The target was coenzyme PQQ synthesis protein D (PqqD) from Chitinophaga.

Target sequence: MSESVQTSLCKETIVRRNERNFLVSRIGEEVVLMDIHNGQYIGLNAVGSAIWEKLEQPVAIHDVVNALMQEYAISMQLCEQETLLFLQKMMQHRMLIVD

Starting minibinder: MTLKEKLREAVERLEALSEEDRKGNAEVALEIFKLLVEGDKEEELKALPEEYRSLLEEPYPVFKGESKEPIELIVFPIDDFKKGVLAYAKKVIQ

Co-folded model of the target and the binder:
Amino acid sequence: MSESVQTSLCKETIVRRNERNFLVSRIGEEVVLMDIHNGQYIGLNAVGSAIWEKLEQPVAIHDVVNALMQEYAISMQLCEQETLLFLQKMMQHRMLIVD
Amino acid sequence: MTLKEKLREAVERLEALSEEDRKGNAEVALEIFKLLVEGDKEEELKALPEEYRSLLEEPYPVFKGESKEPIELIVFPIDDFKKGVLAYAKKVIQ
């Protein structure tokens, strides 16, 4: 019986990055992942890579947002919106573990 | 070793790999990419052809996709990545 409810990410959700099955490398400030199983190159820009680095240990999404606001001049609302969208993309590509 | 020598050795290793060794191909292609981007610091950048230097300002022009979002995650085939870095490396080696 698999009641796989689609995971809904919100500011209280605890997440961490999933490195399993990826070759991960850093080129300058940018993270590159090679998904060998699916034959895909995945590239993150500087901000996406900064989020990736903050996900090394389990962390609440609102803590990620707060950390980003200390690094970038951005409103809380916009930062949270863009971070959630990016984390949903990470989940789509199996790059995210939701606790 | 010079950039050209490092690239020549890596290209030879990549071309010697079986196409079925997807992990090996990805690892060596990524090594070549790192050499093209990070190994071209100050002095080695002066040794590159002019047209290649402009590509270093956007190290992922072929692989970046069309997204202009402030937080970008781009995805495309490893085979295309391999072909691109191999073509660039061979141009640098000449």
């Amino acid at each position: 019986m698999s009641e796989s409810v689609q995971t809904s990410l919100c500011k209280e959700t605890i997440v961490r990055r999933n490195e399993r099955n990826f070759l991960v490398s850093r080129i300058g400030e940018e993270v590159v992942l090679m998904d060998i199983h699916n034959g895909q190159y995945i590239g993150l820009n500087a901000v996406g890579s900064a989020i990736w680095e903050k996900l090394e240990q389990p962390v609440a999404i609102h803590d990620v947002v707060n950390a980003l606001m200390q690094e970038y001049a951005i409103s809380m609302q916009l930062c949270e919106q863009e971070t959630l969208l990016f984390l949903q993309k990470m989940m789509q590509h199996r790059m995210l573990i939701v606790d | 070793m010079t950039l050209k020598e490092k690239l020549r050795e890596a290209v030879e290793r990549l071309e010697a790999l079986s196409e079925e060794d997807r992990k090996g191909n990805a690892e060596v292609a990524l090594e070549i990419f790192k050499l093209l981007v990070e190994g071209d610091k100050e002095e080695e950048l002066k040794a590159l052809p002019e047209e290649y230097r402009s590509l270093l300002e956007e190290p992922y022009p072929v692989f970046k996709g069309e997204s202009k979002e402030p937080i970008e995650l781009i995805v495309f085939p490893i085979d295309d990545f391999k072909k691109g870095v191999l073509a660039y490396a061979k141009k640098v080696i000449q």

All structures and effects on binding were computed, not measured.

## Variant 1

In the starting design, the first reference, binder Lys23 was changed to Phe and Lys34 to Glu. Both lay in helix 2, where Lys23 grazed target Ile36, and Lys34 hydrogen-bonded to target Ser25 and rested against Ile27. The pair was predicted to weaken binding. No reliable pose emerged, though the shorter, acidic glutamate may have failed to replace lysine's contacts.

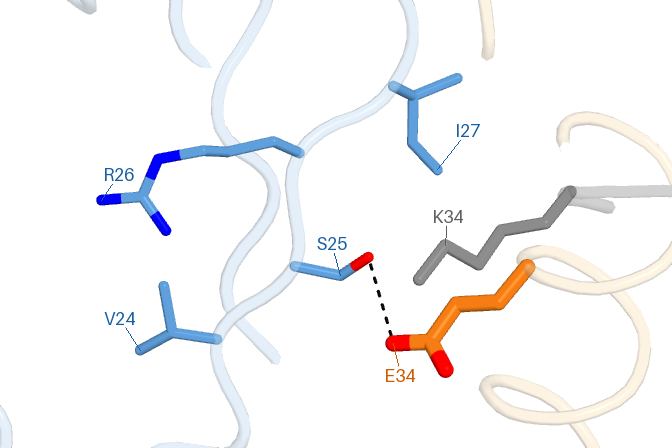
Lys34 to Glu, with the old side chain gray, the new one orange, and target Val24 through Ile27 blue. Throughout, dashed lines are the polar contacts of just the one model drawn; the text counts only contacts that most of the models share.

## Variant 2

The edits were Leu30 to Lys and Glu69 to Met. Binder Leu30, in helix 2, lay against target Ser25, Val32 and Met34, while loop residue Glu69 brushed target Asn45. The calculation disfavored this variant and could not place it with confidence. Burying a charge on a largely nonpolar patch was a plausible cost.

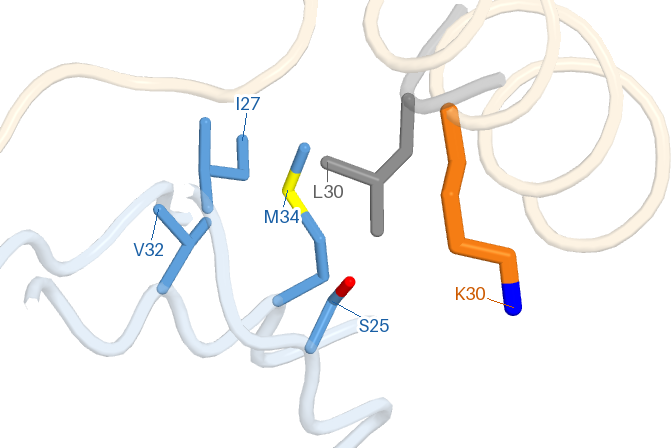
Leu30 to Lys, overlaid on the reference pose near target Ser25, Val32 and Met34.

## Variant 3

Val75 to Ile and Phe76 to Ile altered the binder's strand. Val75 touched target Gln40, Ile42 and His93, and Phe76 met target Tyr41 through packing and a backbone hydrogen bond. Predicted binding was essentially unchanged, so the reference stayed. Both isoleucines kept those contacts, suggesting some freedom among nonpolar side chains suited to a strand.

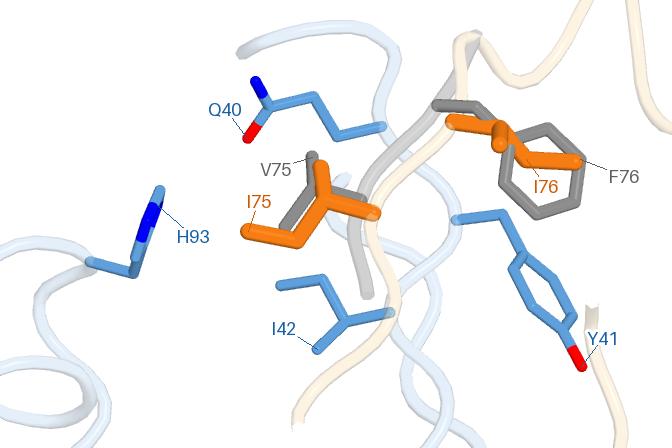
Val75 to Ile and Phe76 to Ile beside target Gln40, Tyr41, Ile42 and His93.

## Variant 4

Ala26 to Leu came with Leu73 to Ile. Binder Ala26, in helix 2, lightly touched target Leu23, Met34 and Ile36. Strand residue Leu73 sat among target Ile42, Leu44, Phe86, Lys89, Met90 and Met95. This variant was expected to be a weaker binder. Its pose was uncertain, but crowding at 26 or a branch close to the backbone at 73 could have spoiled the fit.

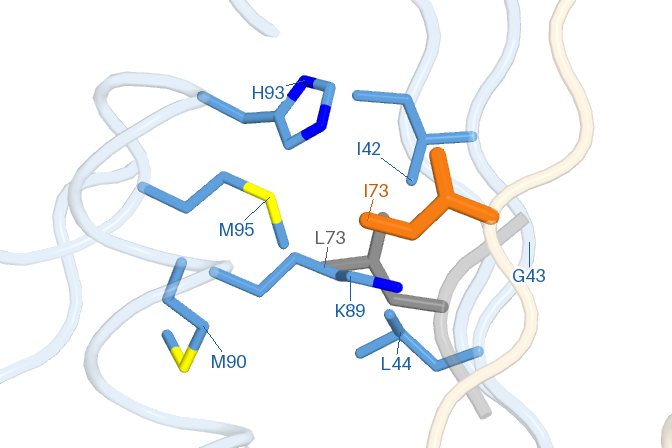
Leu73 to Ile among target Ile42, Leu44, Met90 and Met95.

## Variant 5

This variant combined Arg22 to Pro, Val75 to Ala and Pro77 to Ala. Binder Arg22 skimmed target Ile36 through Gly39, Val75 met target Gln40, Ile42 and His93, and Pro77 grazed target Gly39 and Tyr41. The edits were predicted to destabilize the complex. No dependable pose resulted; proline may have disturbed helix 2, and the alanines offered the strand less packing surface.

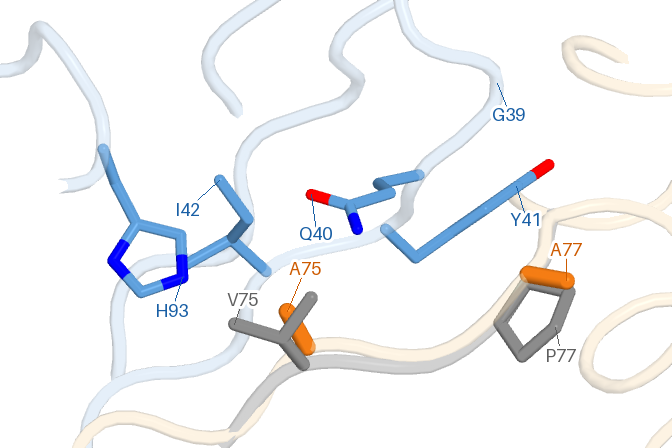
Val75 to Ala and Pro77 to Ala near target Gly39 through Ile42 and His93.

## Variant 6

The edits were Glu27 to Met, Ile71 to Phe and Leu73 to Met. Binder Glu27, in helix 2, touched target Leu23, and loop residue Ile71 met target Val47, Ile51, Glu82 and Phe86. Leu73 occupied the pocket around target Leu44 and Met90. The calculation strongly favored this variant, which became the reference.

Both methionines kept their predecessors' partners, while Phe71 also reached target Leu68 and Thr83. Binder Pro70 lost contact with target Glu82. The larger ring and flexible methionines may have fitted the nonpolar surfaces more closely, though no single edit could be credited.

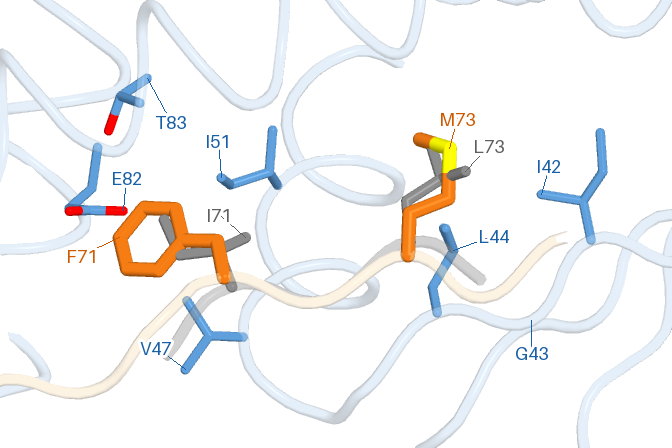
Leu73 to Met and Ile71 to Phe against target Ile42, Leu44, Val47, Ile51 and Thr83.

## Variant 7

Lys68 to Leu, Phe71 to Ser and Met73 to Tyr were tried together. Binder Lys68, in the loop, had no lasting target contact, whereas Phe71 and Met73 filled the sites around target Val47 and Leu44. Binding was predicted to weaken greatly. The binder could not be placed reliably. Serine probably left a nonpolar site unfilled, and tyrosine may have been too bulky for its pocket.

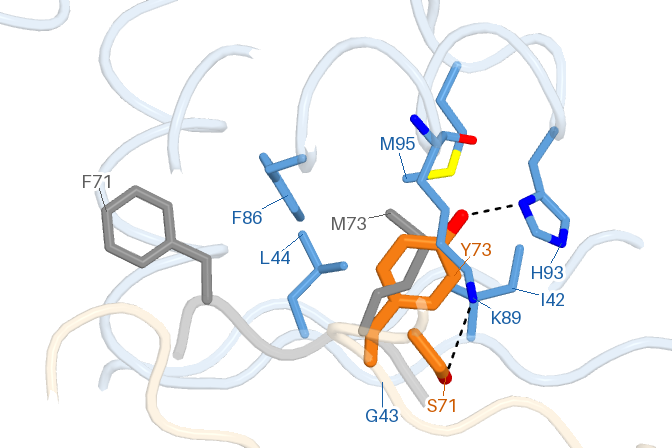
Met73 to Tyr and Phe71 to Ser with target Ile42, Leu44, Phe86 and Met95.

## Variant 8

Glu72 to Tyr accompanied Ile78 to Lys. Binder Glu72, in the loop, touched target Asn45 and bonded to it through its backbone. Ile78, in helix 5, nestled among target Met34, Ile36, Gly39, Gln40 and Tyr41, with a backbone bond to Gly39. A much weaker binder was expected. The pose was unresolved, but lysine's charge seemed poorly suited to that mostly nonpolar hollow.

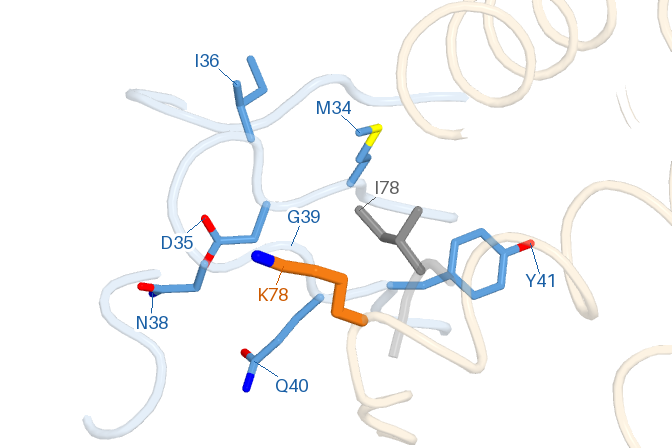
Ile78 to Lys near target Met34, Ile36, Gly39 and Tyr41.

## Variant 9

The edits were Val37 to Ala in helix 2 and Pro70 to Asp in the loop. Binder Val37 leaned on target Ile27, and the Pro70 backbone hydrogen-bonded to target Asn45. The result was disfavored by the calculation. Ala37 scarcely reached target Ile27, Asp70 made no steady contact, and binder Glu72 lost a bond to target Asn45. Proline's rigidity may have held the loop in register.

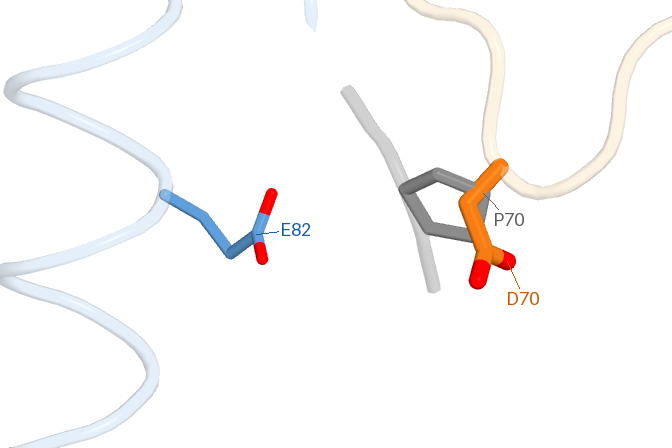
Pro70 to Asp with target Glu82.

## Variant 10

Ser67 to Tyr and Glu69 to Asp replaced binder loop residues that had no persistent target contact in the reference. They were predicted to stabilize the complex and were carried forward.

Tyr67 lay against target Asn45, and the Asp69 backbone bonded to it, although the aspartate sat near the like charge of target Glu82. Binder Pro70 gained backbone bonds to target Val47 and Gly48, while Phe71 lost target Leu68, Thr83 and Phe86. The loop seemed to have traded some packing for hydrogen bonds at the start of a target helix, where backbone amides lack helical partners.

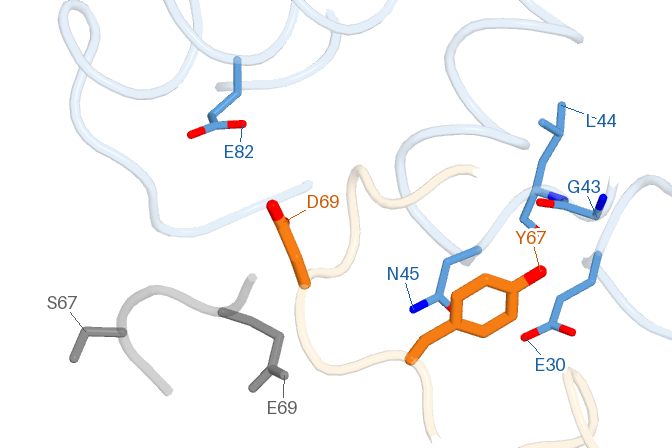
Ser67 to Tyr and Glu69 to Asp near target Asn45 and Glu82, with the old binder overlaid on the new pose.

## Variant 11

Val62 to Phe was paired with Ile78 to Met. Binder Val62, in helix 4, had no steady target partner, and Ile78 occupied the hollow by target Met34 and Tyr41. This variant was expected to be a much stronger binder and became the reference.

Phe62 covered target Gly43, Leu44 and Asn45, while Met78 kept isoleucine's partners. Binder Ala26 and Met27 gained packing with target Met34, and the Ala26 backbone bonded to target Tyr41, although binder Val37, Tyr67 and Val75 lost some packing. The ring probably spanned a gap that valine could not, but methionine may also have contributed.

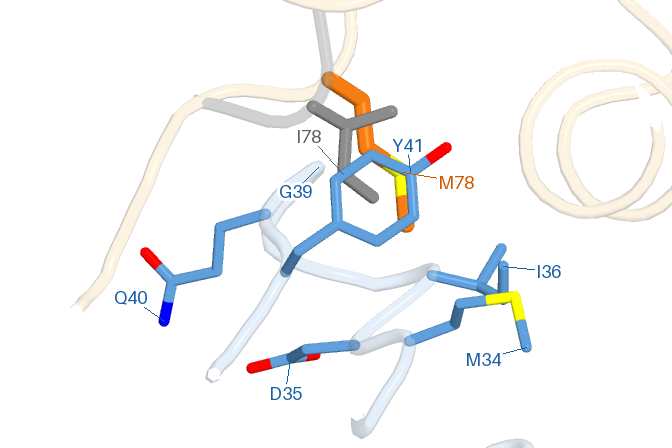
Ile78 to Met among target Met34, Ile36, Gly39 and Tyr41.

## Variant 12

The edits were Phe62 to Ala and Phe76 to Ile. These binder rings had covered target Gly43 through Asn45, and Tyr41, respectively. The pair was predicted to destabilize the complex severely. Ala62 only grazed target Glu30, whereas Ile76 kept its hold on target Tyr41. Since Ile76 had been tolerated in variant 3, albeit in another background, losing the ring at 62 was the likelier cause.

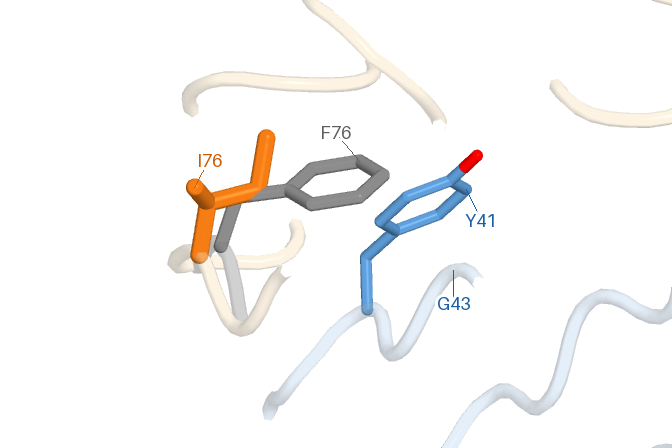
Phe76 to Ile beside target Tyr41 and Gly43.

## Variant 13

Asp69 to Asn came with Phe76 to Asn. Binder Asp69 bonded to target Asn45 and lay near Glu82, while Phe76 rested on target Tyr41. The calculation heavily disfavored the change. Asn69 removed the like-charge pairing but hardly touched target Asn45. Asn76 kept its contacts and added a hydrogen bond to target Tyr41, yet binder Ala26 and Leu30 lost their contacts with that tyrosine. A polar group may have unsettled this cluster.

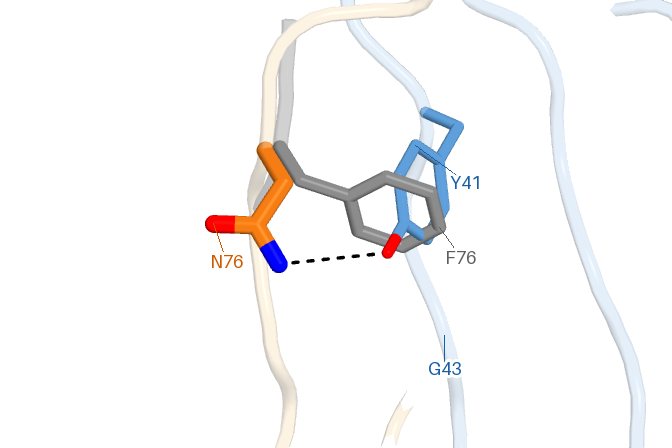
Phe76 to Asn beside target Tyr41 and Gly43.

## Variant 14

This variant carried Phe62 to Tyr and Pro70 to Met. Binder Phe62 lay over target Gly43 through Asn45, and Pro70 touched target Val47 and made backbone bonds with Ala46 through Gly48. The edits were predicted to weaken binding sharply. Tyr62 had no stable contact, and Met70 exchanged the helix bonds for a bond to target Asn45 and packing against target Ile74. The added hydroxyl may not have fitted, and the loop probably shifted without proline.

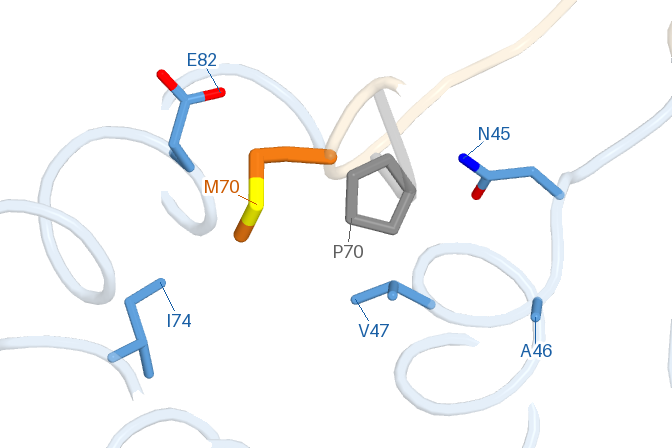
Pro70 to Met near target Asn45, Ala46, Val47 and Ile74.

## Variant 15

The edits were Arg22 to Gly, Leu30 to Phe and Met78 to Gln. Binder Arg22 touched and hydrogen-bonded to target Ile36, Leu30 met target Val32, Met34 and Tyr41, and Met78 filled its hollow. A far weaker binder was expected. Phe30 spread over more of the target's strands, but Gly22 lost contact and Gln78 retained only packing with target Gly39 and Tyr41. Those losses may have outweighed any benefit from the ring.

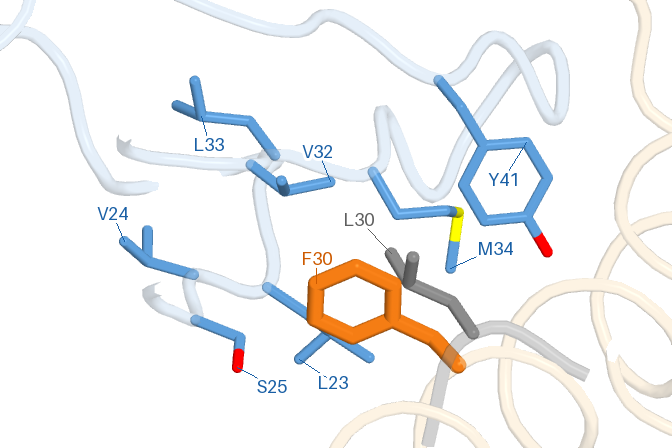
Leu30 to Phe near target Leu23, Val32, Met34 and Tyr41, with the old binder overlaid on the new pose.

## Variant 16

Pro77 to Ser joined Met78 to Gly. Binder Pro77 brushed target Gly39 and Gln40, and Met78 lay among target Met34, Ile36 and Gly39 through Tyr41. The pair was predicted to destabilize the complex greatly. Ser77 had no steady partner, Gly78 only skimmed the target, and binder Met27 and Leu30 lost target Met34. Emptying the hollow probably loosened the surrounding packing.

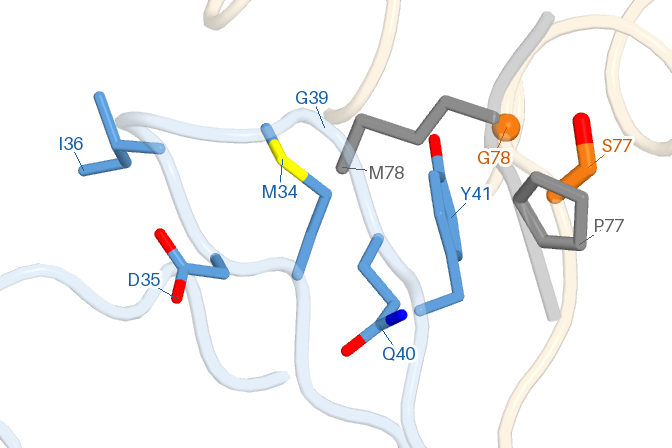
Met78 to Gly and Pro77 to Ser near target Met34, Ile36, Gly39 and Tyr41.

## What the predictions favored

The best design was variant 11, predicted to bind far more strongly than the start. It carried Glu27 to Met, Val62 to Phe, Ser67 to Tyr, Glu69 to Asp, Ile71 to Phe, Leu73 to Met and Ile78 to Met.

Final sequence: MTLKEKLREAVERLEALSEEDRKGNAMVALEIFKLLVEGDKEEELKALPEEYRSLLEEPYPFFKGEYKDPFEMIVFPMDDFKKGVLAYAKKVIQ

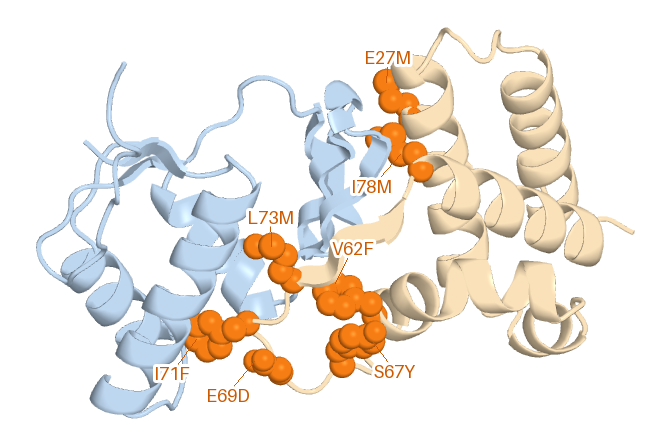
The final complex, with the target pale blue, the binder pale orange and the altered side chains as orange spheres.

Because edits always came in groups, individual preferences remained inferences. The predictions favored nonpolar side chains around a framework of backbone hydrogen bonds. Binder Glu72, Ile74, Phe76 and Met78 paired with target Asn45, Gly43, Tyr41 and Gly39, while Pro70, in the loop with Tyr67 and Asp69, met the start of a target helix. The favored binder had phenylalanine at 62 and 71, flexible methionine in the pockets at 73 and 78, and nonpolar residues at 26, 27 and 30 against target Met34. Positions 75 and 76 tolerated isoleucine.

The calculation disfavored variants with charge at binder position 30 or 78, polar replacements at 62, 71, 76 or 78, very small residues at 62 or 78, isoleucine or tyrosine at 73, or no proline at 70. An extra contact or hydrogen bond did not improve predicted binding when the packing around target Met34 and Tyr41 was lost in exchange.